Q: The target is a YfcL family protein from Gammaproteobacteria: MIKNLHTIADVYQHLDNLFDQDIDSDTLFASGYLRGLFSSAVSQFADEKQEISTAMIQEVSDKLTKAKTELSPQDNAIVQNFWLALQHGMLN

The starting binder is a nanobody, numbered sequentially along its chain: EVQLVESGGGLVQPGGSLRLSCAASGFTLKLEMISWVRQAPGKGLEWIGVIAAFDVTRYNPSLKSLVTISRDNSKNTLYLQMNSLRAEDTATYYCARIRRGGLGLYFDGMDIWGQGTTVTVSS

Predicted structure:
């Protein structure tokens, strides 16, 4: 269970650390994809120490919806499921 | 008929720099996870780093200060920039695609390998 993602920096550190873990390649794919999308979505917030807000979560969700045309249905489902798990960590 | 082909190896002096290329054919690099791996003479494989979607990169911590991985999607090619080279960086350098649906960064989770390009760091 993903936990304790209170700031933008926490999210980046979590996603970055997955590349050092023994984890399946589909989850690593989703992590890389979400890291890029998240970075784009939060670029309007100046400081990585800023706390995660519902506005940030909505912006990522909106960008992911717009991005689905470049992903296969299978890859889109993988990324969506990962995003849901990540949100759980952001709200706890 | 999917392939990865490395190029750009050669002789370089200590302290020098070199950029290696890895050209993909038969598949598109844009969303793939591709690693650089090296093997020094008589040694095992050493992971250098990986590039993923949105040019997200991660590096072996021991090599992080010396290397940069990048990708040009219009040329379906990725690059390994190496700086401040030392004799111990002498190796054959490979690019390899990480297979989806398997183990992440383990070498047996890489399904397509290039033939390698050899870098020799010598005065």

A: Every structure and binding effect described here is a computational prediction, not a measurement.

Q: Would R99E in CDR3 likely compromise the binder's hold on the target?

A: Yes, a weaker hold is predicted, so the start remains the reference, the best design so far. R99 makes a backbone hydrogen bond to target S25, while the variant cannot be placed reliably. Glutamate may be repelled by the target's acidic stretch around D24 and D26.

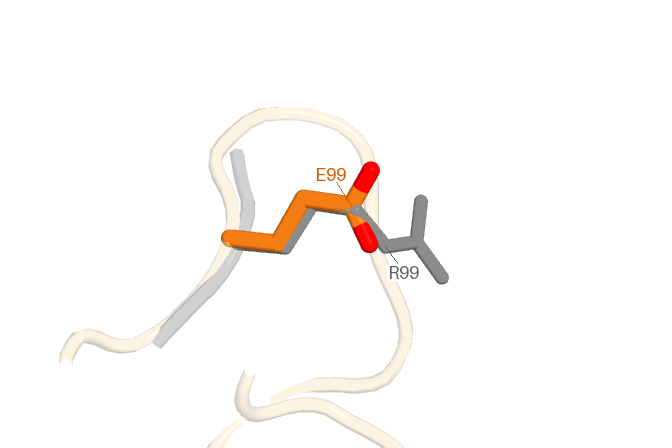
R99E, with the old side chain gray and the new one orange; target residues, otherwise blue, are too distant to appear. These views use one predicted model apiece and draw its polar contacts as dashes; the description keeps to bonds found in a majority of the models.

Q: Would the A53Q variant, altered in CDR2, bind better or worse than the reference?

A: Worse, by prediction. A53 rests against target Y33, and with glutamine no dependable binding mode emerges. The longer, polar side chain may fit poorly there.

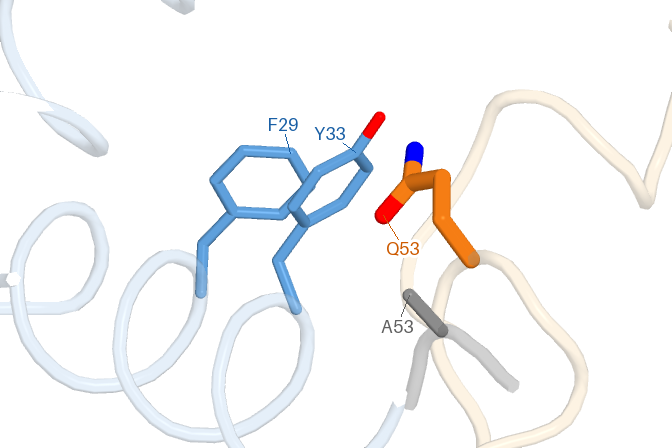
A53Q beside target F29 and Y33.

Q: Does Y106R in CDR3 reduce the binder's affinity?

A: No, predicted affinity increases, making this the reference. Tyrosine touches and hydrogen-bonds to target D22, whereas arginine forms a salt bridge with it, plausibly suiting this acidic loop better. Binder R58 also gains a salt bridge to target D20, while binder G104 loses its backbone hydrogen bond with target I23.

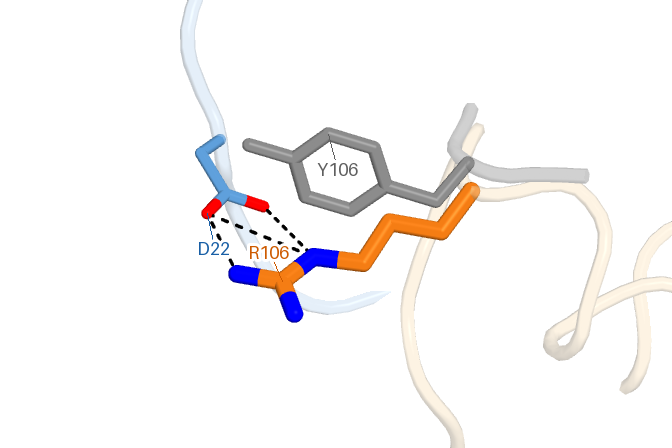
Y106R beside target D22.

Q: I'm thinking about F54D in CDR2 with L105Y in CDR3. Worth it?

A: Probably not; binding is predicted to fall sharply. F54 lies against target Y33, G36 and L37, and binder L105 against target F19 and L28. The variant has no trustworthy pose. A charge in the first hydrophobic patch or extra bulk in the second could be responsible.

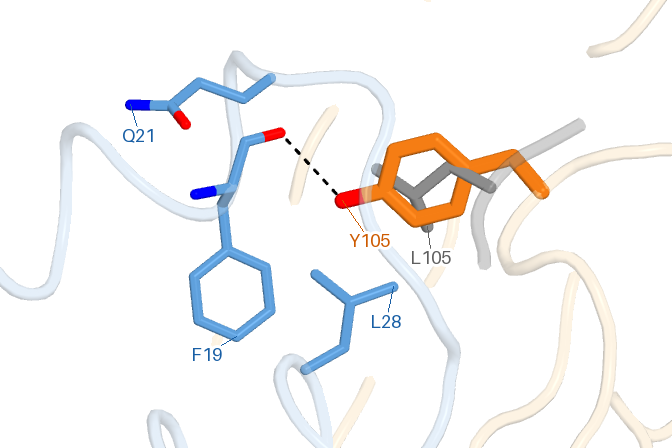
L105Y with target F19, Q21 and L28.

Q: Would A52L with F54S, both in CDR2, likely compromise the hold?

A: Unlikely; the hold is predicted to tighten, and both enter the reference. A52 only grazes target F19, but leucine reaches the target helix at L28 and G32. Serine gives up most of phenylalanine's packing. Binder A53 gains contact with target F29, and binder R58 loses its bridge to target D20. Leucine's packing may outweigh the losses, though neither replacement is tested alone.

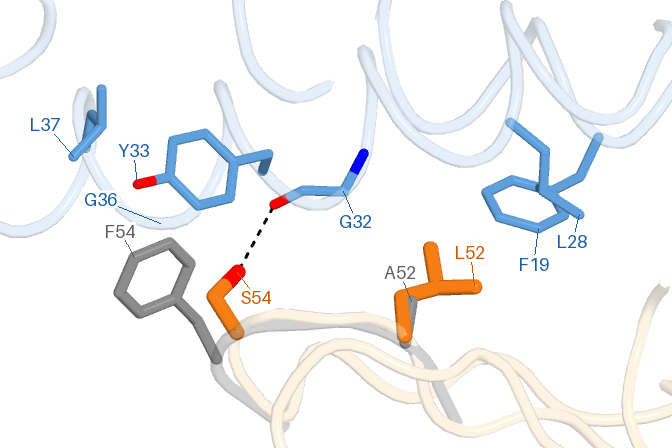
A52L and F54S among target F19, L28, G32, Y33, G36 and L37.

Q: Would the R100N variant, altered in CDR3, bind better or worse?

A: Far worse than the reference, as computed. R100 leans on target F29 and forms a salt bridge with target D75. Short, neutral asparagine presumably does neither job, and the variant's placement becomes uncertain.

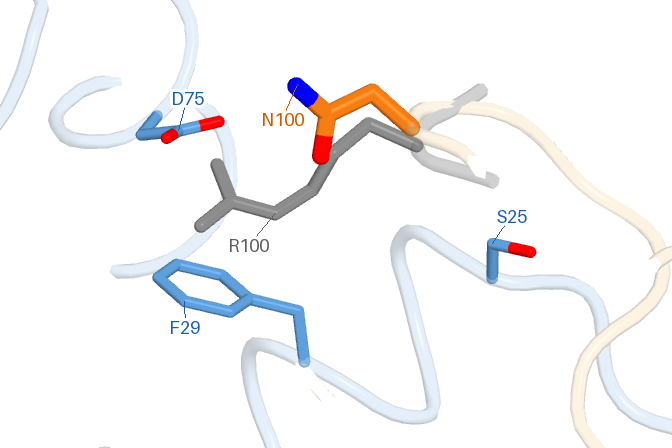
R100N laid onto the earlier design's pose, with target S25, F29 and D75.

Q: Does G104A in CDR3 reduce affinity?

A: No, modelled affinity increases, and the replacement is kept. Glycine makes a backbone hydrogen bond to target S25. Alanine restores the backbone pairing with target I23 and nestles against target S25 and L28, so its methyl may fill a gap and steady the loop. Binder L31 gains contact with target E70, while binder A53 and L105 lose target F29 and L28, respectively.

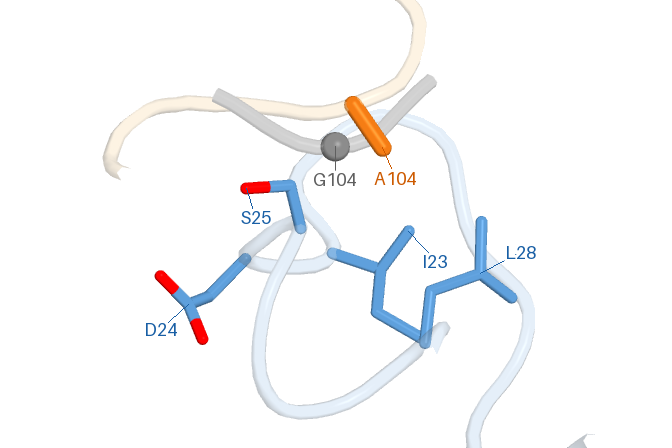
G104A with target I23, D24, S25 and L28.

Q: Is A104W, at that same position, worth it?

A: Probably not; a large loss of binding is predicted. Tryptophan touches target F19 and L28 but gives up the bond to I23 and the packing on S25. Target F19 also trades binder W47 and V50 for L52 and V56, suggesting that the big ring disturbs the surrounding fit.

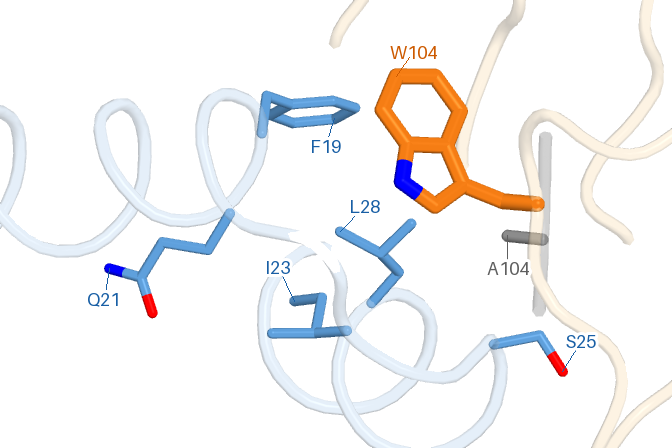
A104W with target F19, Q21, I23, S25 and L28.

Q: Would R58Y in CDR2 likely compromise the hold?

A: Unlikely; a tighter hold is expected, and this becomes the reference. Arginine forms a salt bridge with target D16 and touches target F19, but sits near the target's positive R35. Tyrosine packs against D16 and F19 and hydrogen-bonds to D16, probably keeping both partners without the repulsion.

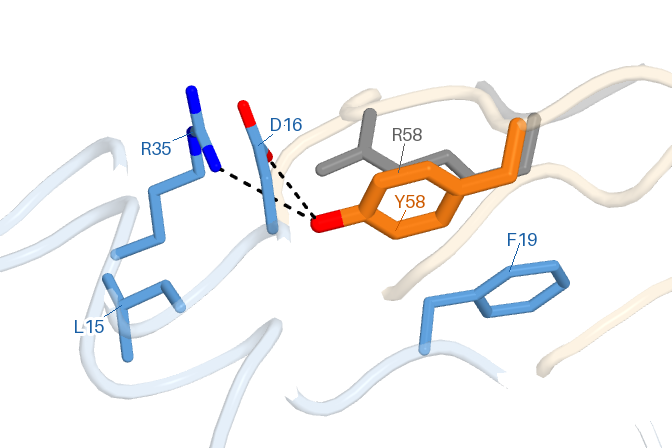
R58Y with target L15, D16, F19 and R35.

Q: Would a variant with L52V and L105W bind better or worse?

A: Far worse than the reference, the prediction says. Valine keeps leucine's contacts with target L28 and G32. Tryptophan keeps target F19 and Q21, adding D20 and a hydrogen bond to the Q21 backbone. Binder V56 and Y58 gain packing too, but Y58 loses its hydrogen bond to target D16. These contacts hardly explain so large a drop, and neither replacement can be singled out.

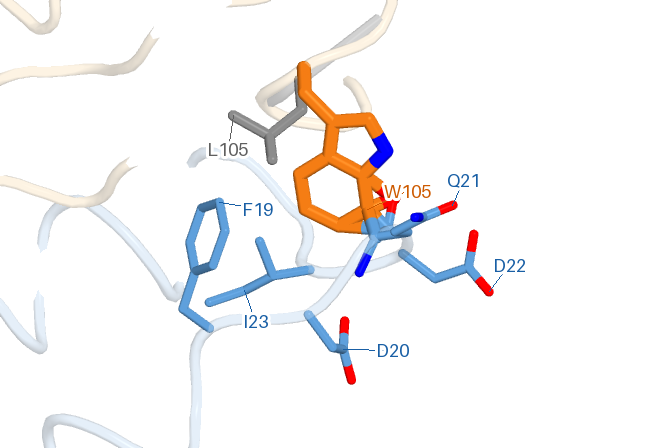
L105W with target F19, D20, Q21, D22 and I23.

Q: Does A53Q reduce affinity in the current reference?

A: Yes, predicted affinity decreases again. Glutamine packs against target F29 and Y33, which alanine now only brushes, but binder A104 loses contact with target L28. The added bulk may nudge the binder out of its seat.

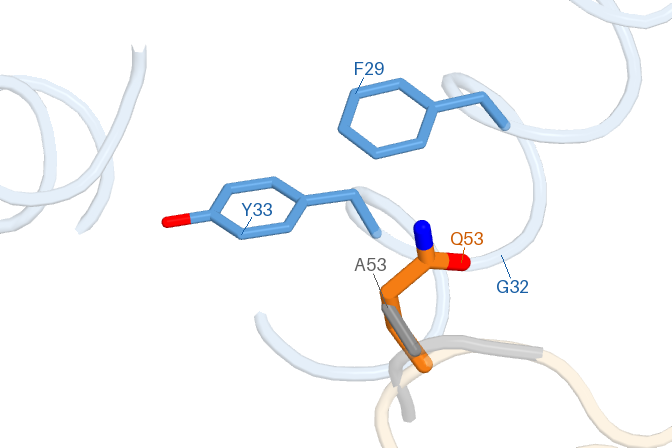
A53Q with target F29, G32 and Y33.

Q: I'm considering R99K. Worth it?

A: Not for binding; essentially no change is expected, so arginine stays. Lysine preserves the backbone hydrogen bond to target S25. Given the glutamate result, charge may matter more here than exact shape.

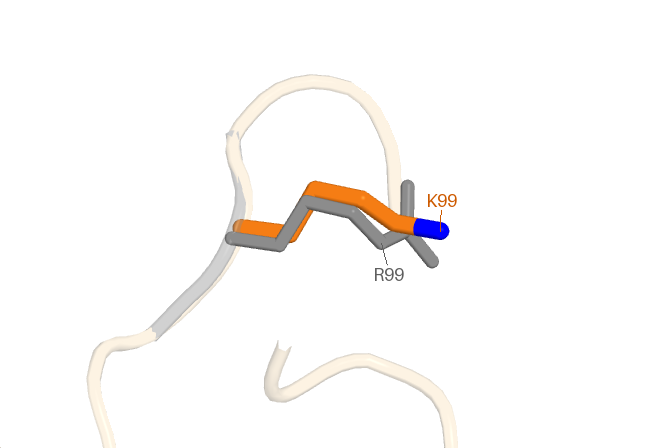
R99K, with no target residue near enough to draw.

Q: Would M33V in CDR1, together with L105D, likely compromise the hold?

A: Yes, severely, according to the prediction. M33 lies across target S25, L28 and F29, and binder L105 meets target F19 and Q21. No convincing complex emerges for the variant. Valine may be too short, aspartate may be unwelcome beside an aromatic ring, or both.

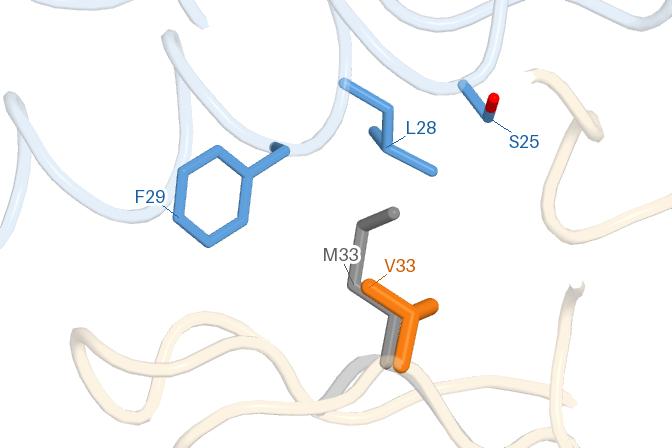
M33V laid onto the earlier design's pose, with target S25, L28 and F29.

Q: Would the Y58W variant bind better or worse?

A: It is computed to bind far worse than the reference. Tryptophan still contacts target D16 and F19, but the hydrogen bond to D16 disappears. The missing hydroxyl and the larger ring may both contribute.

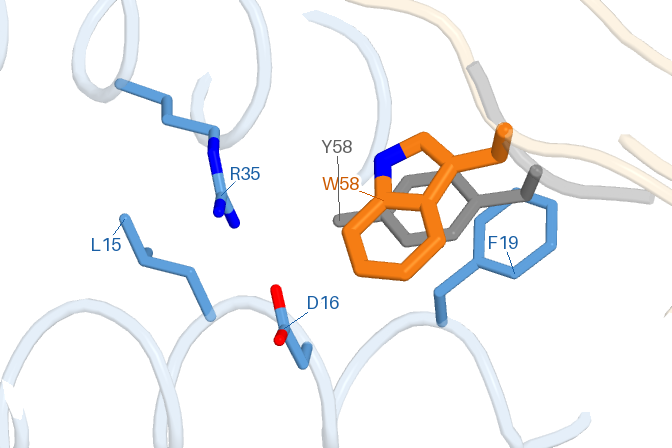
Y58W with target L15, D16, F19 and R35.

Q: Does M33G reduce affinity?

A: Yes, predicted affinity drops steeply, and the pose becomes unreliable. Glycine has no side chain to cover target S25, L28 and F29. Since it is the only replacement in this trial, methionine's packing appears important in itself.

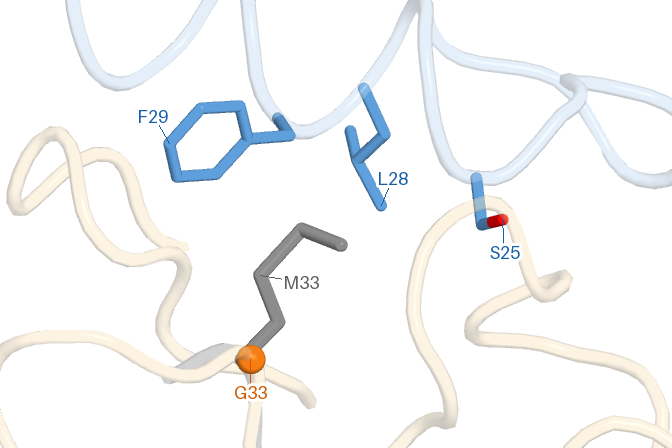
M33G laid onto the earlier design's pose, with target S25, L28 and F29.

Q: What about V56I in CDR2? Worth it?

A: Not for binding, which is expected to stay about the same, so valine remains. Both side chains rest on target R35, and the extra carbon finds no new partner.

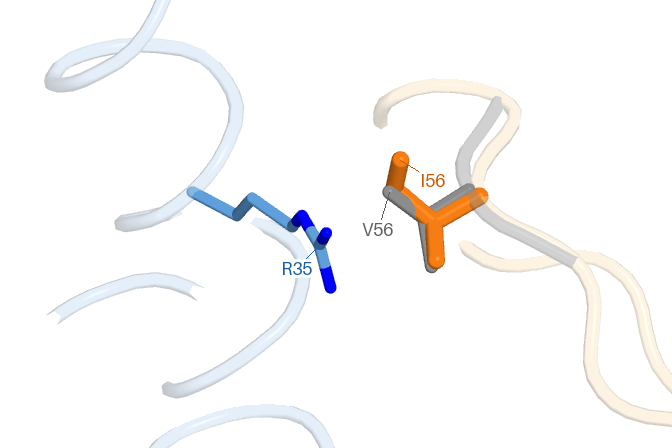
V56I beside target R35.

Q: Which design ranks best overall?

A: The one carrying A52L, F54S, R58Y, G104A and Y106R. It is predicted to bind far better than the start, with a confidently modelled interface.

Its sequence is: EVQLVESGGGLVQPGGSLRLSCAASGFTLKLEMISWVRQAPGKGLEWIGVILASDVTYYNPSLKSLVTISRDNSKNTLYLQMNSLRAEDTATYYCARIRRGGLALRFDGMDIWGQGTTVTVSS

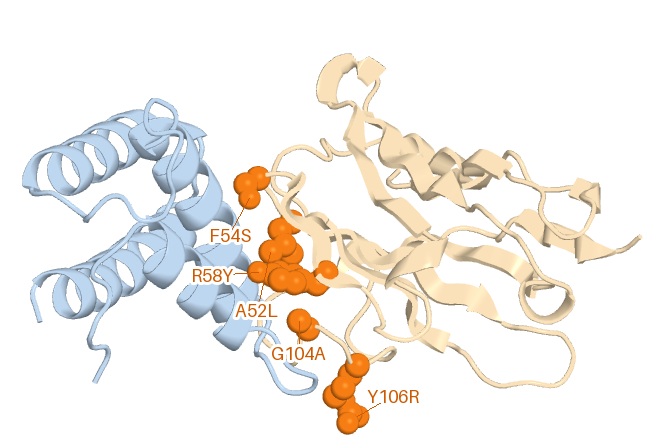
The final complex, with the target pale blue, the binder pale orange and side chains that differ from the start as orange spheres.

Q: What does this target want from a binder?

A: The predictions favor closely fitted hydrophobic side chains over target F19, L28, F29 and G32. The binder supplies these through M33, W47, V50, L105 and L52, the last tested alongside a small serine at 54. Alanine is preferred at binder positions 53 and 104, and tyrosine at 58, where it can hydrogen-bond to target D16 without repelling target R35.

In CDR3, they favor backbone hydrogen bonds to target I23 and S25, along with positive side chains: arginine or lysine at 99, arginine at 100 for target D26 and D75, and arginine at 106, although its bridge to target D22 is not among the final model's contacts.

They disfavor glutamate at binder position 99, glutamine at 53, tryptophan at 58 or 104, and shortening M33 or R100. Leucine is the safer choice at 105, though its alternatives appear only in paired replacements.